Antibody variants against a Sel1 repeat family protein

A histidine, whose ring can both stack against a neighbor and form hydrogen bonds, sits among acidic and hydrophobic residues on a helical surface of the target, a Sel1 repeat family protein from Arundo donax. The sequence used here may cover just one domain. The binder is an antibody Fv.

Target: MYNISLCYNFGEGLAHDPVRAKKWLQLAADCGHKKALYECGIKLCAAGDKVKSLTYLELATRRGETAAAHMRDVIIESLSVANAQRALSDADKWKPRALHPRR

Starting binder: VH: EVQLLESGGGLVQPGGSLRLSCAASGFDFGSYSINWVRQAPGKGLEWVSSISGRYGTTYYADSLKGRFTISRDNSKNTLYLQMNSLRAEDTAVYYCARLGSTKNAIWGQGTLVTVSS VL: QSVLTQPPSASGTPGQRVTISCTGTSSYIEIILGVSWYQQLPGTAPKLLIYGNDKLASGVPNRFSGSKSGTSASLAISGLRSEDFADYYCGTEWGLRPAYVFGGGTRLEIK

Predicted starting complex, target first:
């Protein structure tokens, strides 16, 4: 899923398609892929949604994406106590989407 | 009043060690990242190290590799920088700073470290 | 090595407007955090002017302003005064390494 999102975004082995790259990236993040969670968190921060950004960066950090920890620490300090607590509570409640076995 | 005050600078021989302190007041010290930034004579600002508030994560400039250690004591509202194996190029004014993604970024007045034979 | 490039100097005359640029690398991900601007008067510690690209720090007059477009940020100073003679630094959090980065600084001369 994450590798497919890269292929669509950069045109490597598939036609360049940023709309499909975004969809595959989100699906990978929903399944708990640490690099996808990190990249989604970065994109949310760039879009101004720092609360959701913190949730994704915290999830990525918990799953071993150490690059996310610095950005998480920066964003948490820029939020109100209430908004930071909401983002972290959302991370605590978050569950990865289960992939259905098919074959 | 929000303040940061550095101390512990001085003259030291190459290969020596020095510990800088930064006393904080007027804000919730343990909730925020605090940084060391240095400025060699006639040069620009160089970020040295930081320690995050909530998780206490430490970060260092690559050029310092293993020679400096940042720490904080939240019960004393004090930031530290332990500097070992000092070199002439470490000669600088050292600032502690709360750096600025918010309107509340502040700098101390700095403490001079001179590394010379 | 700085990932933020500033011109080493700028100049203006009293009453004029000057802009100081701060240009990041082409790495989109590493520069999406807000840019801050710091003023350092001769012989003093730096102080915050602008945070979050365009927000004034407390007590800073509104003749200072900031903006950002893509990987480039600008500090504008209107109504230049002799007391604006200083070094100006941009800075930002950088998510990889180092954790914070400064531009090389711009010396503003008032002629």
């Amino acid at each position: 899923m994450y590798n497919i999102s890269l292929c669509y975004n950069f045109g490597e082995g598939l036609a360049h398609d940023p709309v499909r790259a975004k969809k595959w990236l989100q699906l990978a993040a929903d399944c708990g892929h640490k690099k996808a969670l990190y990249e989604c968190g970065i994109k949310l921060c760039a879009a101004g949604d720092k609360v959701k950004s913190l949730t994704y960066l915290e999830l990525a950090t918990r799953r071993g994406e150490t690059a996310a920890a610095h950005m998480r620490d920066v964003i948490i300090e820029s939020l109100s106590v209430a908004n930071a607590q909401r983002a972290l509570s959302d991370a605590d409640k978050w569950k990865p989407r289960a992939l259905h076995p098919r074959r | 009043e929000v303040q940061l005050l550095e101390s512990g600078g001085g003259l030291v021989q190459p290969g020596g060690s020095l510990r800088l302190s930064c006393a904080a007041s007027g804000f919730d010290f343990g909730s925020y990242s605090i940084n060391w930034v240095r400025q060699a004579p006639g040069k620009g600002l160089e970020w040295v190290s930081s320690i995050s508030g909530r998780y206490g994560t430490t970060y260092y400039a690559d050029s310092l590799k293993g020679r400096f250690t940042i720490s904080r004591d939240n019960s004393k509202n004090t930031l530290y920088l332990q500097m070992n194996s000092l070199r002439a190029e470490d000669t600088a004014v050292y600032y502690c700073a709360r750096l600025g993604s918010t309107k509340n970024a502040i700098w101390g007045q700095g403490t001079l470290v001179t590394v010379s034979s | 090595q700085s990932v933020l490039t500033q011109p080493p100097s700028a100049s203006g005359t009293p009453g004029q407007r000057v802009t100081i640029s701060c240009t990041g690398t082409s790495s989109y991900i590493e520069i999406i955090l807000g840019v801050s601007w710091y003023q350092q008067l001769p012989g003093t510690a730096p102080k915050l002017l602008i945070y979050g690209n365009d927000k004034l720090a407390s007590g800073v007059p509104n003749r200072f302003s900031g903006s950002k477009s893509g990987t480039s940020a600008s500090l504008a100073i209107s109504g230049l005064r002799s007391e604006d003679f200083a070094d100006y630094y941009c800075g930002t959090e950088w998510g990889l390494r180092p954790a914070y980065v400064f531009g090389g600084g711009t010396r503003l001369e008032i002629k």

All structures here are computed, and the effect of each change is inferred from how a modelled interface is rated, with nothing measured. Binder residues are marked HC (heavy chain) or LC (light chain) and numbered sequentially along each chain, while unmarked residues belong to the target.

In the starting model, the histidine, H70, meets HC Y59 and the CDR-L3 loop. Along the same helix, D73 takes hydrogen bonds from HC S52, HC T57 and HC Y59, and E77 from HC S33 and the backbone of HC G53. LC L33 rests against M71 and V74. Each variant is built on the running best and compared with it, beginning with this design.

Problem 1. Does HC S33→P/HC T102→D weaken the predicted interaction between the binder and the target?

Solution. Yes, it weakens the predicted interaction greatly. HC S33, in CDR-H1, hydrogen-bonds to E77 through both backbone and side chain, whereas HC T102, in CDR-H3, has no consistent partner. Proline has neither a hydroxyl nor a backbone NH, so it could plausibly break that attachment. However, the variant cannot be placed reliably on the target, and the two swaps cannot be separated. The starting design stays.

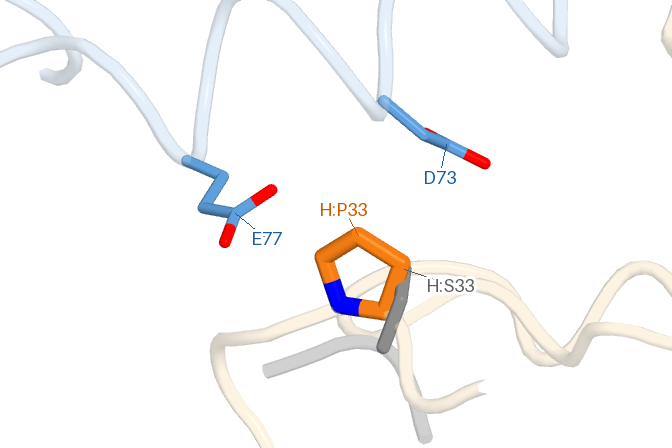
HC S33→P near target D73 and E77, with the old side chain gray, the new one orange and target residues blue. The close-ups each come from a single predicted structure, whose polar contacts are dashed; the text follows the consensus of the predictions, so the two can differ.

Problem 2. If we swap in LC I32→M, does the modelled binder hold onto the target any differently?

Solution. Not really; the predicted hold is about the same. Neither side chain makes lasting contact from this CDR-L1 position, which may explain why exchanging one hydrophobic residue for another matters little. A backbone hydrogen bond from LC A99 to H70 disappears without evident cost. The swap is not kept.

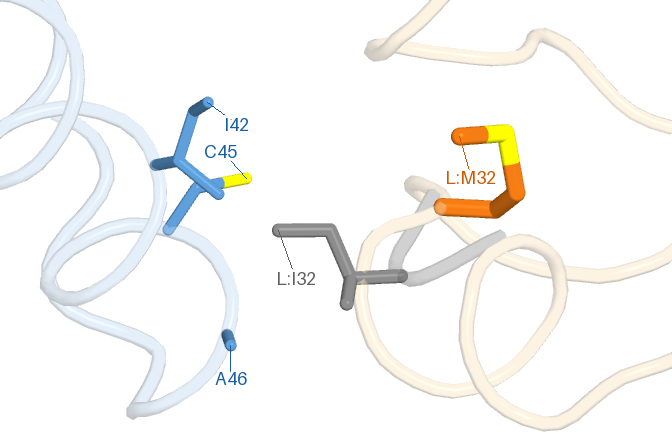
LC I32→M with target I42, C45 and A46.

Problem 3. Is LC L33→F tolerated without loss of predicted affinity?

Solution. Yes, and predicted affinity even improves. The CDR-L1 leucine touches M71 and V74. Phenylalanine keeps both and extends to C45 and I75, while neighboring LC I32 settles against C45. The broader ring probably fills this hydrophobic patch better, enough to offset the lost hydrogen bond from HC S52 to D73 and the lost contacts of HC Y59 with H70. This variant becomes the running best.

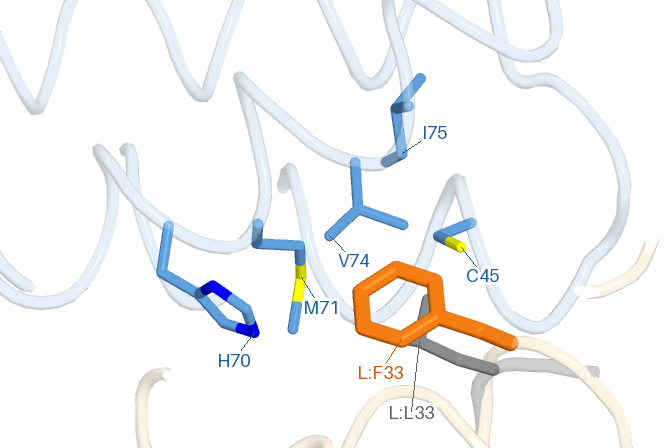
LC L33→F with target C45, H70, M71, V74 and I75.

Problem 4. What is the predicted effect of HC Y32→R on binding?

Solution. Neutral. The CDR-H1 tyrosine only grazes E77. Arginine might seem a natural partner for a glutamate, but in the model it hydrogen-bonds to the backbone of E77 and forms no salt bridge. That bond brings no evident advantage, and the tyrosine stays.

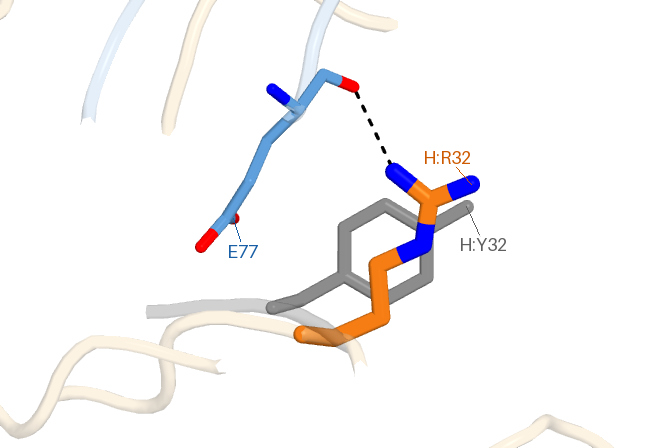
HC Y32→R beside target E77.

Problem 5. How would binding to the target shift if the binder took on HC Y55→G/LC W94→F?

Solution. It would be expected to weaken sharply. HC Y55, in CDR-H2, lies against R72 and D73, and LC W94, in CDR-L3, hydrogen-bonds to H70 through its backbone. The variant has no dependable bound arrangement to inspect. Glycine removes a whole ring and makes the loop more flexible, so it is the likelier cause, though this pair cannot establish that. Both swaps are dropped.

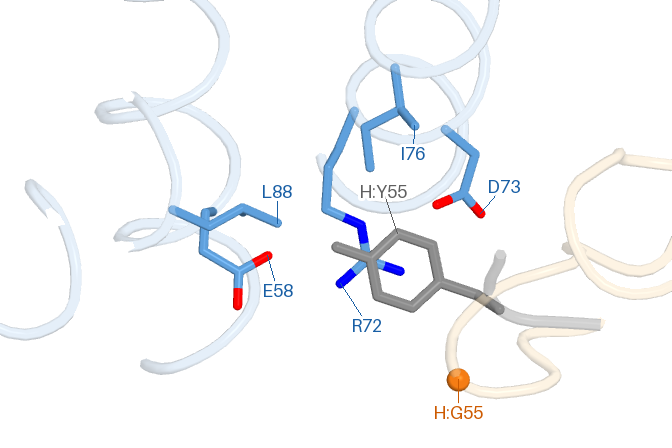
HC Y55→G with target E58, R72, D73, I76 and L88.

Problem 6. Does HC S33→N weaken the modelled interaction?

Solution. Yes, the predicted interaction is weaker. Asparagine preserves serine's hydrogen bonds to E77, presses against that residue and also bonds to the backbone of D73. HC S52 and HC Y59 even recover their earlier contacts. Yet the backbone of HC G53 loses its bond to E77. The larger side chain may disturb the fit there, although the contacts alone do not clearly explain the decline. Serine stays.

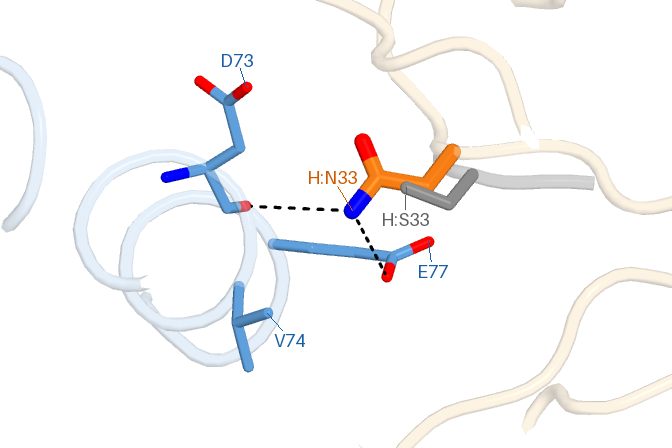
HC S33→N with target D73, V74 and E77.

Problem 7. With HC G30→S/LC L96→R swapped in, is the binder predicted to hold on any differently?

Solution. Yes, it is predicted to hold on better. Neither position, in CDR-H1 and CDR-L3 respectively, keeps in contact with the target before or after. The visible gain lies elsewhere, as HC Y59 returns to rest against H70. An indirect effect on loop shape is possible, but the contacts give no firm explanation and neither swap can be credited alone. Both enter the running best.

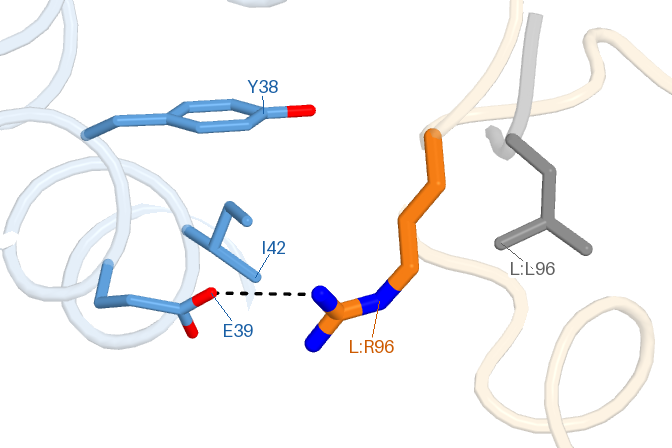
LC L96→R with target Y38, E39 and I42.

Problem 8. Is HC Y32→F/HC Y55→S tolerated without loss of predicted affinity?

Solution. No, a great deal of predicted affinity is lost. Phenylalanine sits more firmly against E77 than HC Y32 does. HC Y55, however, by now hydrogen-bonds to E58 and lies against R72 and I76, and serine trades all of this for a bond to D73. The bonds from HC G53 to E77 and HC Y59 to D73 also vanish, as does the contact of LC I32 with C45. The missing ring at HC 55 is the natural suspect, but the pair does not isolate it. Neither swap is kept.

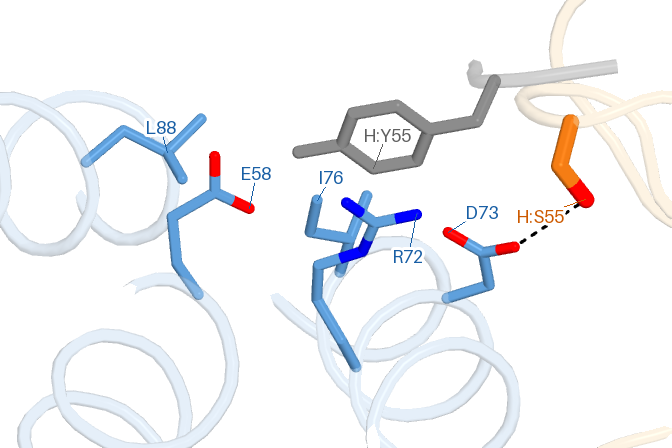
HC Y55→S with target E58, R72, D73, I76 and L88.

Problem 9. What is the predicted effect of HC Y55→S alone?

Solution. Negative, and strongly so. Serine again bonds to D73 and gives up E58, R72 and I76, while HC G53 and HC Y59 lose the same bonds as before. HC R54 gains a salt bridge with E58 but comes close to the like-charged R72. This swap is thus sufficient for a large predicted loss. Tyrosine probably suits the spot because its ring covers nonpolar surface while carrying a hydroxyl out to E58. The running best is unchanged.

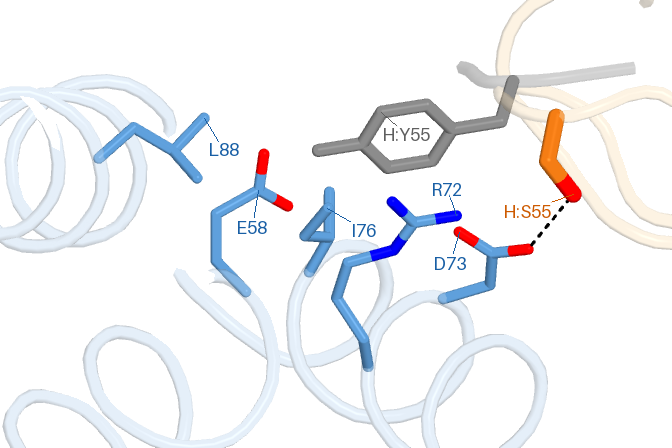
HC Y55→S shown with target E58, R72, D73, I76 and L88.

Problem 10. How would binding shift if the binder took on HC S52→R/LC I32→P?

Solution. It would likely weaken a great deal, according to the prediction. Like the serine, arginine in CDR-H2 touches D73, and it adds a hydrogen bond to H70, but no salt bridge forms and HC Y59 loses its bond to D73. At LC 32, proline keeps C45 and exchanges M71 for A46. Crowding near D73 or a stiffened CDR-L1 could each be responsible. Both swaps are discarded.

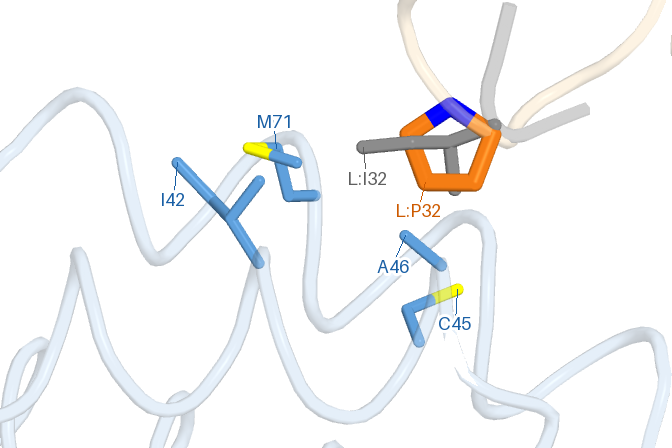
LC I32→P with target I42, C45, A46 and M71.

Problem 11. Does HC R54→Y weaken the predicted interaction?

Solution. No, the predicted interaction tightens. The CDR-H2 arginine lies against I76, and tyrosine reaches both I76 and L88. An uncharged ring is probably a better companion for these hydrophobic side chains than a charged guanidinium group. HC Y59 also regains its hydrogen bond to the backbone of H70. This variant becomes the running best.

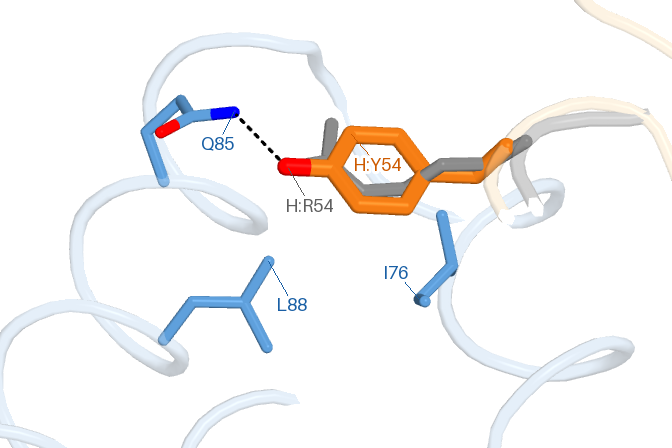
HC R54→Y with target I76, Q85 and L88.

Problem 12. If we swap in HC Y32→A/HC S33→K, does the modelled binder hold on any differently?

Solution. Yes, it loses much of its predicted hold. Alanine, like the tyrosine, only brushes E77. Lysine keeps the backbone bond to E77 and leans against it, but loses serine's side-chain bond without forming a salt bridge. Hydrogen bonds from HC S52 to D73, and from HC Y59 and LC E93 to H70, also go. Together with the asparagine result, this suggests limited room at HC 33, though the alanine may contribute. Neither swap is kept.

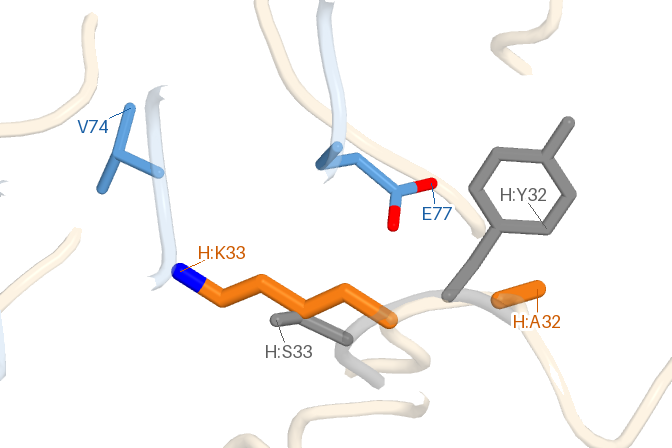
HC Y32→A/HC S33→K with target V74 and E77.

Problem 13. Now that HC 54 is a tyrosine, is HC Y55→S tolerated without loss of predicted affinity?

Solution. No, predicted affinity falls steeply. Serine once more trades E58, R72 and I76 for a bond to D73. HC Y54 shifts onto R72 and D73 but leaves L88, and HC Y32 moves against E77. Meanwhile HC G53 and HC T57 lose their bonds to E77 and D73, respectively. The neighboring ring apparently cannot stand in for HC Y55, which stays.

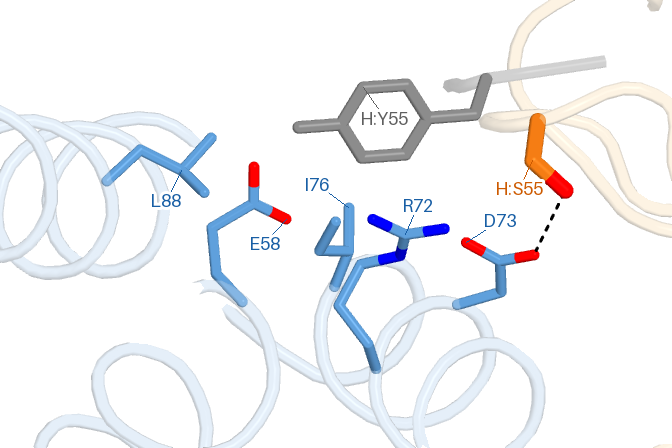
HC Y55→S among target E58, R72, D73, I76 and L88.

Problem 14. What is the predicted effect of HC K103→V/LC W94→S?

Solution. Positive. HC 103, in CDR-H3, has no regular target partner as either lysine or valine. LC W94 has only slight contact with H70 at this stage, and with serine the backbone hydrogen bond seen in the starting design returns. A smaller side chain may let CDR-L3 sit better, but removing the lysine could also matter. Both swaps join the running best.

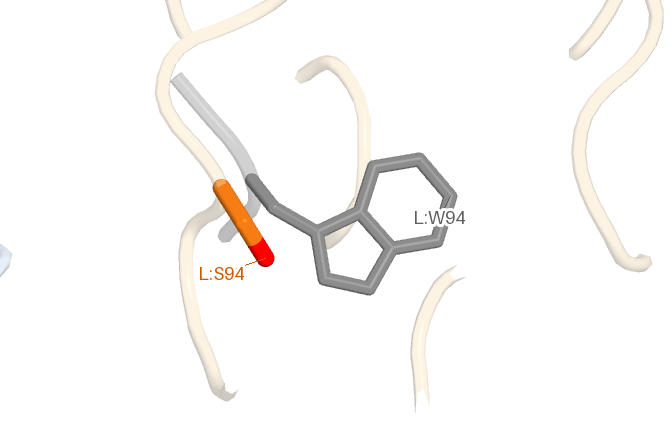
LC W94→S, with no target residue near enough to be drawn.

Problem 15. How would binding shift if the binder took on LC G34→D?

Solution. It would be expected to weaken. Neither residue engages the target from this CDR-L1 position, and LC R96 actually gains a salt bridge with E39, so the contacts do not account for the loss. Glycine may allow a backbone shape that helps position the adjacent LC F33. It is retained.

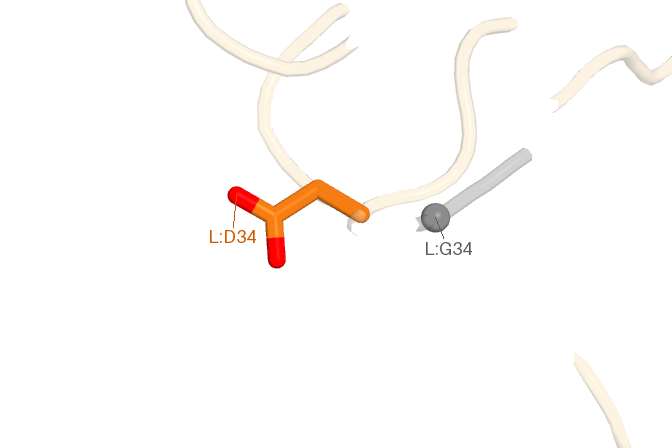
LC G34→D, with no target residue within drawing range.

Problem 16. Does HC T102→R weaken the modelled interaction?

Solution. Yes, it weakens the predicted interaction. Threonine makes no sustained contact, whereas arginine extends from CDR-H3 to touch and hydrogen-bond to S78. HC T57 also gains a bond to R72. However, the new positive charge lies close to K50, and repulsion may outweigh these gains. Threonine stays.

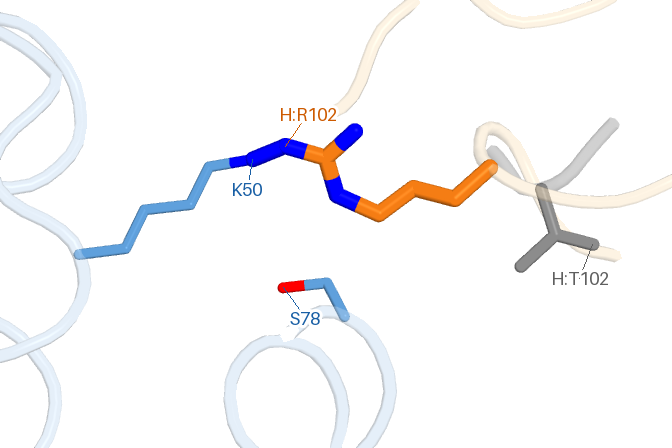
HC T102→R with target K50 and S78.

Problem 17. With HC S52→H/LC I29→L swapped in, is the binder predicted to hold on any differently?

Solution. Yes, its predicted hold is far weaker. Histidine still touches D73 but gives up serine's hydrogen bond to it, bonding to and resting against E77 instead. In CDR-L1, leucine loses the contact that LC I29 makes with I42. HC Y55 also lifts off E58, HC Y59 loses its bond to the backbone of A69, and LC A99 its backbone bond to H70. Either swap could contribute, and both are dropped.

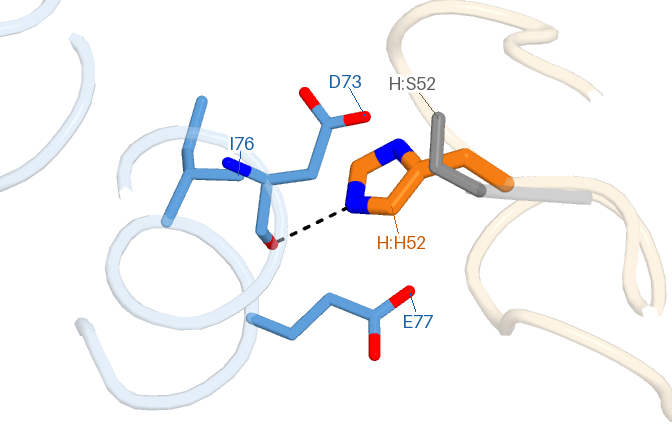
HC S52→H with target D73, I76 and E77.

Problem 18. Is HC Y55→S/HC T102→R tolerated without loss of predicted affinity?

Solution. No, the predicted loss is large. Serine again bonds to D73 in place of tyrosine's contacts with E58, R72 and I76, and the bonds from HC G53 to E77 and HC T57 to D73 disappear. Arginine touches S78, where threonine had no partner, but again sits near K50. Each swap is unfavorable alone, and combining them offers no rescue. Neither is kept.

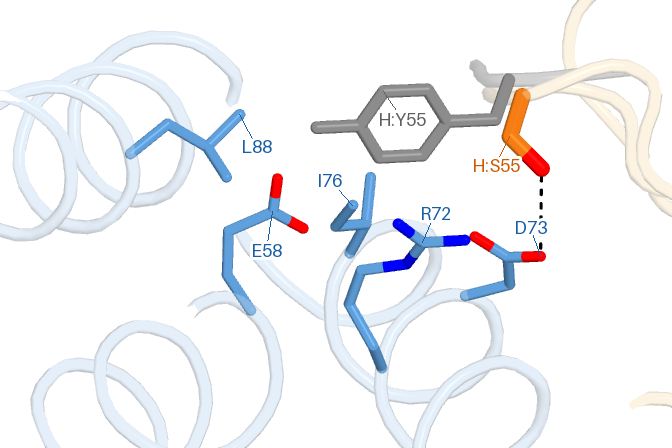
HC Y55→S alongside target E58, R72, D73, I76 and L88.

The best design overall is variant 14, which carries HC G30→S/HC R54→Y/HC K103→V and LC L33→F/LC W94→S/LC L96→R. Its interface is modelled with confidence, and it is predicted to bind far better than the starting design.

Final binder: VH: EVQLLESGGGLVQPGGSLRLSCAASGFDFSSYSINWVRQAPGKGLEWVSSISGYYGTTYYADSLKGRFTISRDNSKNTLYLQMNSLRAEDTAVYYCARLGSTVNAIWGQGTLVTVSS VL: QSVLTQPPSASGTPGQRVTISCTGTSSYIEIIFGVSWYQQLPGTAPKLLIYGNDKLASGVPNRFSGSKSGTSASLAISGLRSEDFADYYCGTESGRRPAYVFGGGTRLEIK

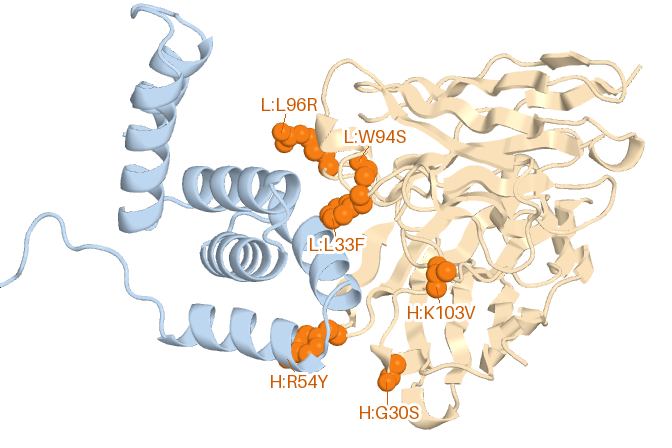
The whole final complex, with the target pale blue, the binder pale orange and side chains that differ from the start as orange spheres.

For this target, the predictions favor aromatic rings on the hydrophobic patches. Phenylalanine at LC 33 covers C45, M71, V74 and I75, while LC Y28, LC I29 and LC I32 extend the contact over I42 and A46. Tyrosine at HC 54 covers I76 and L88. Tyrosine at HC 55 spans E58, R72 and I76, and every variant that removes it fares far worse.

Around D73 and E77, the predictions favor small hydrogen-bonding residues: serine at HC 33 and HC 52, threonine at HC 57, and the backbone of HC G53. HC Y59 links D73 to H70, which is also held by LC E93 and the backbones of LC S94 and LC A99. The support for serine at LC 94, like that for HC S30, HC V103 and LC R96, comes only from paired swaps.

The predictions argue against shrinking HC Y55, enlarging HC S33, placing arginine at HC 102 near K50, and putting aspartate at LC 34. Bulky residues at HC 52 also look unfavorable, though they appear only in pairs. An added hydrogen bond or salt bridge is not enough here, since several variants gain one and are still predicted to bind less well.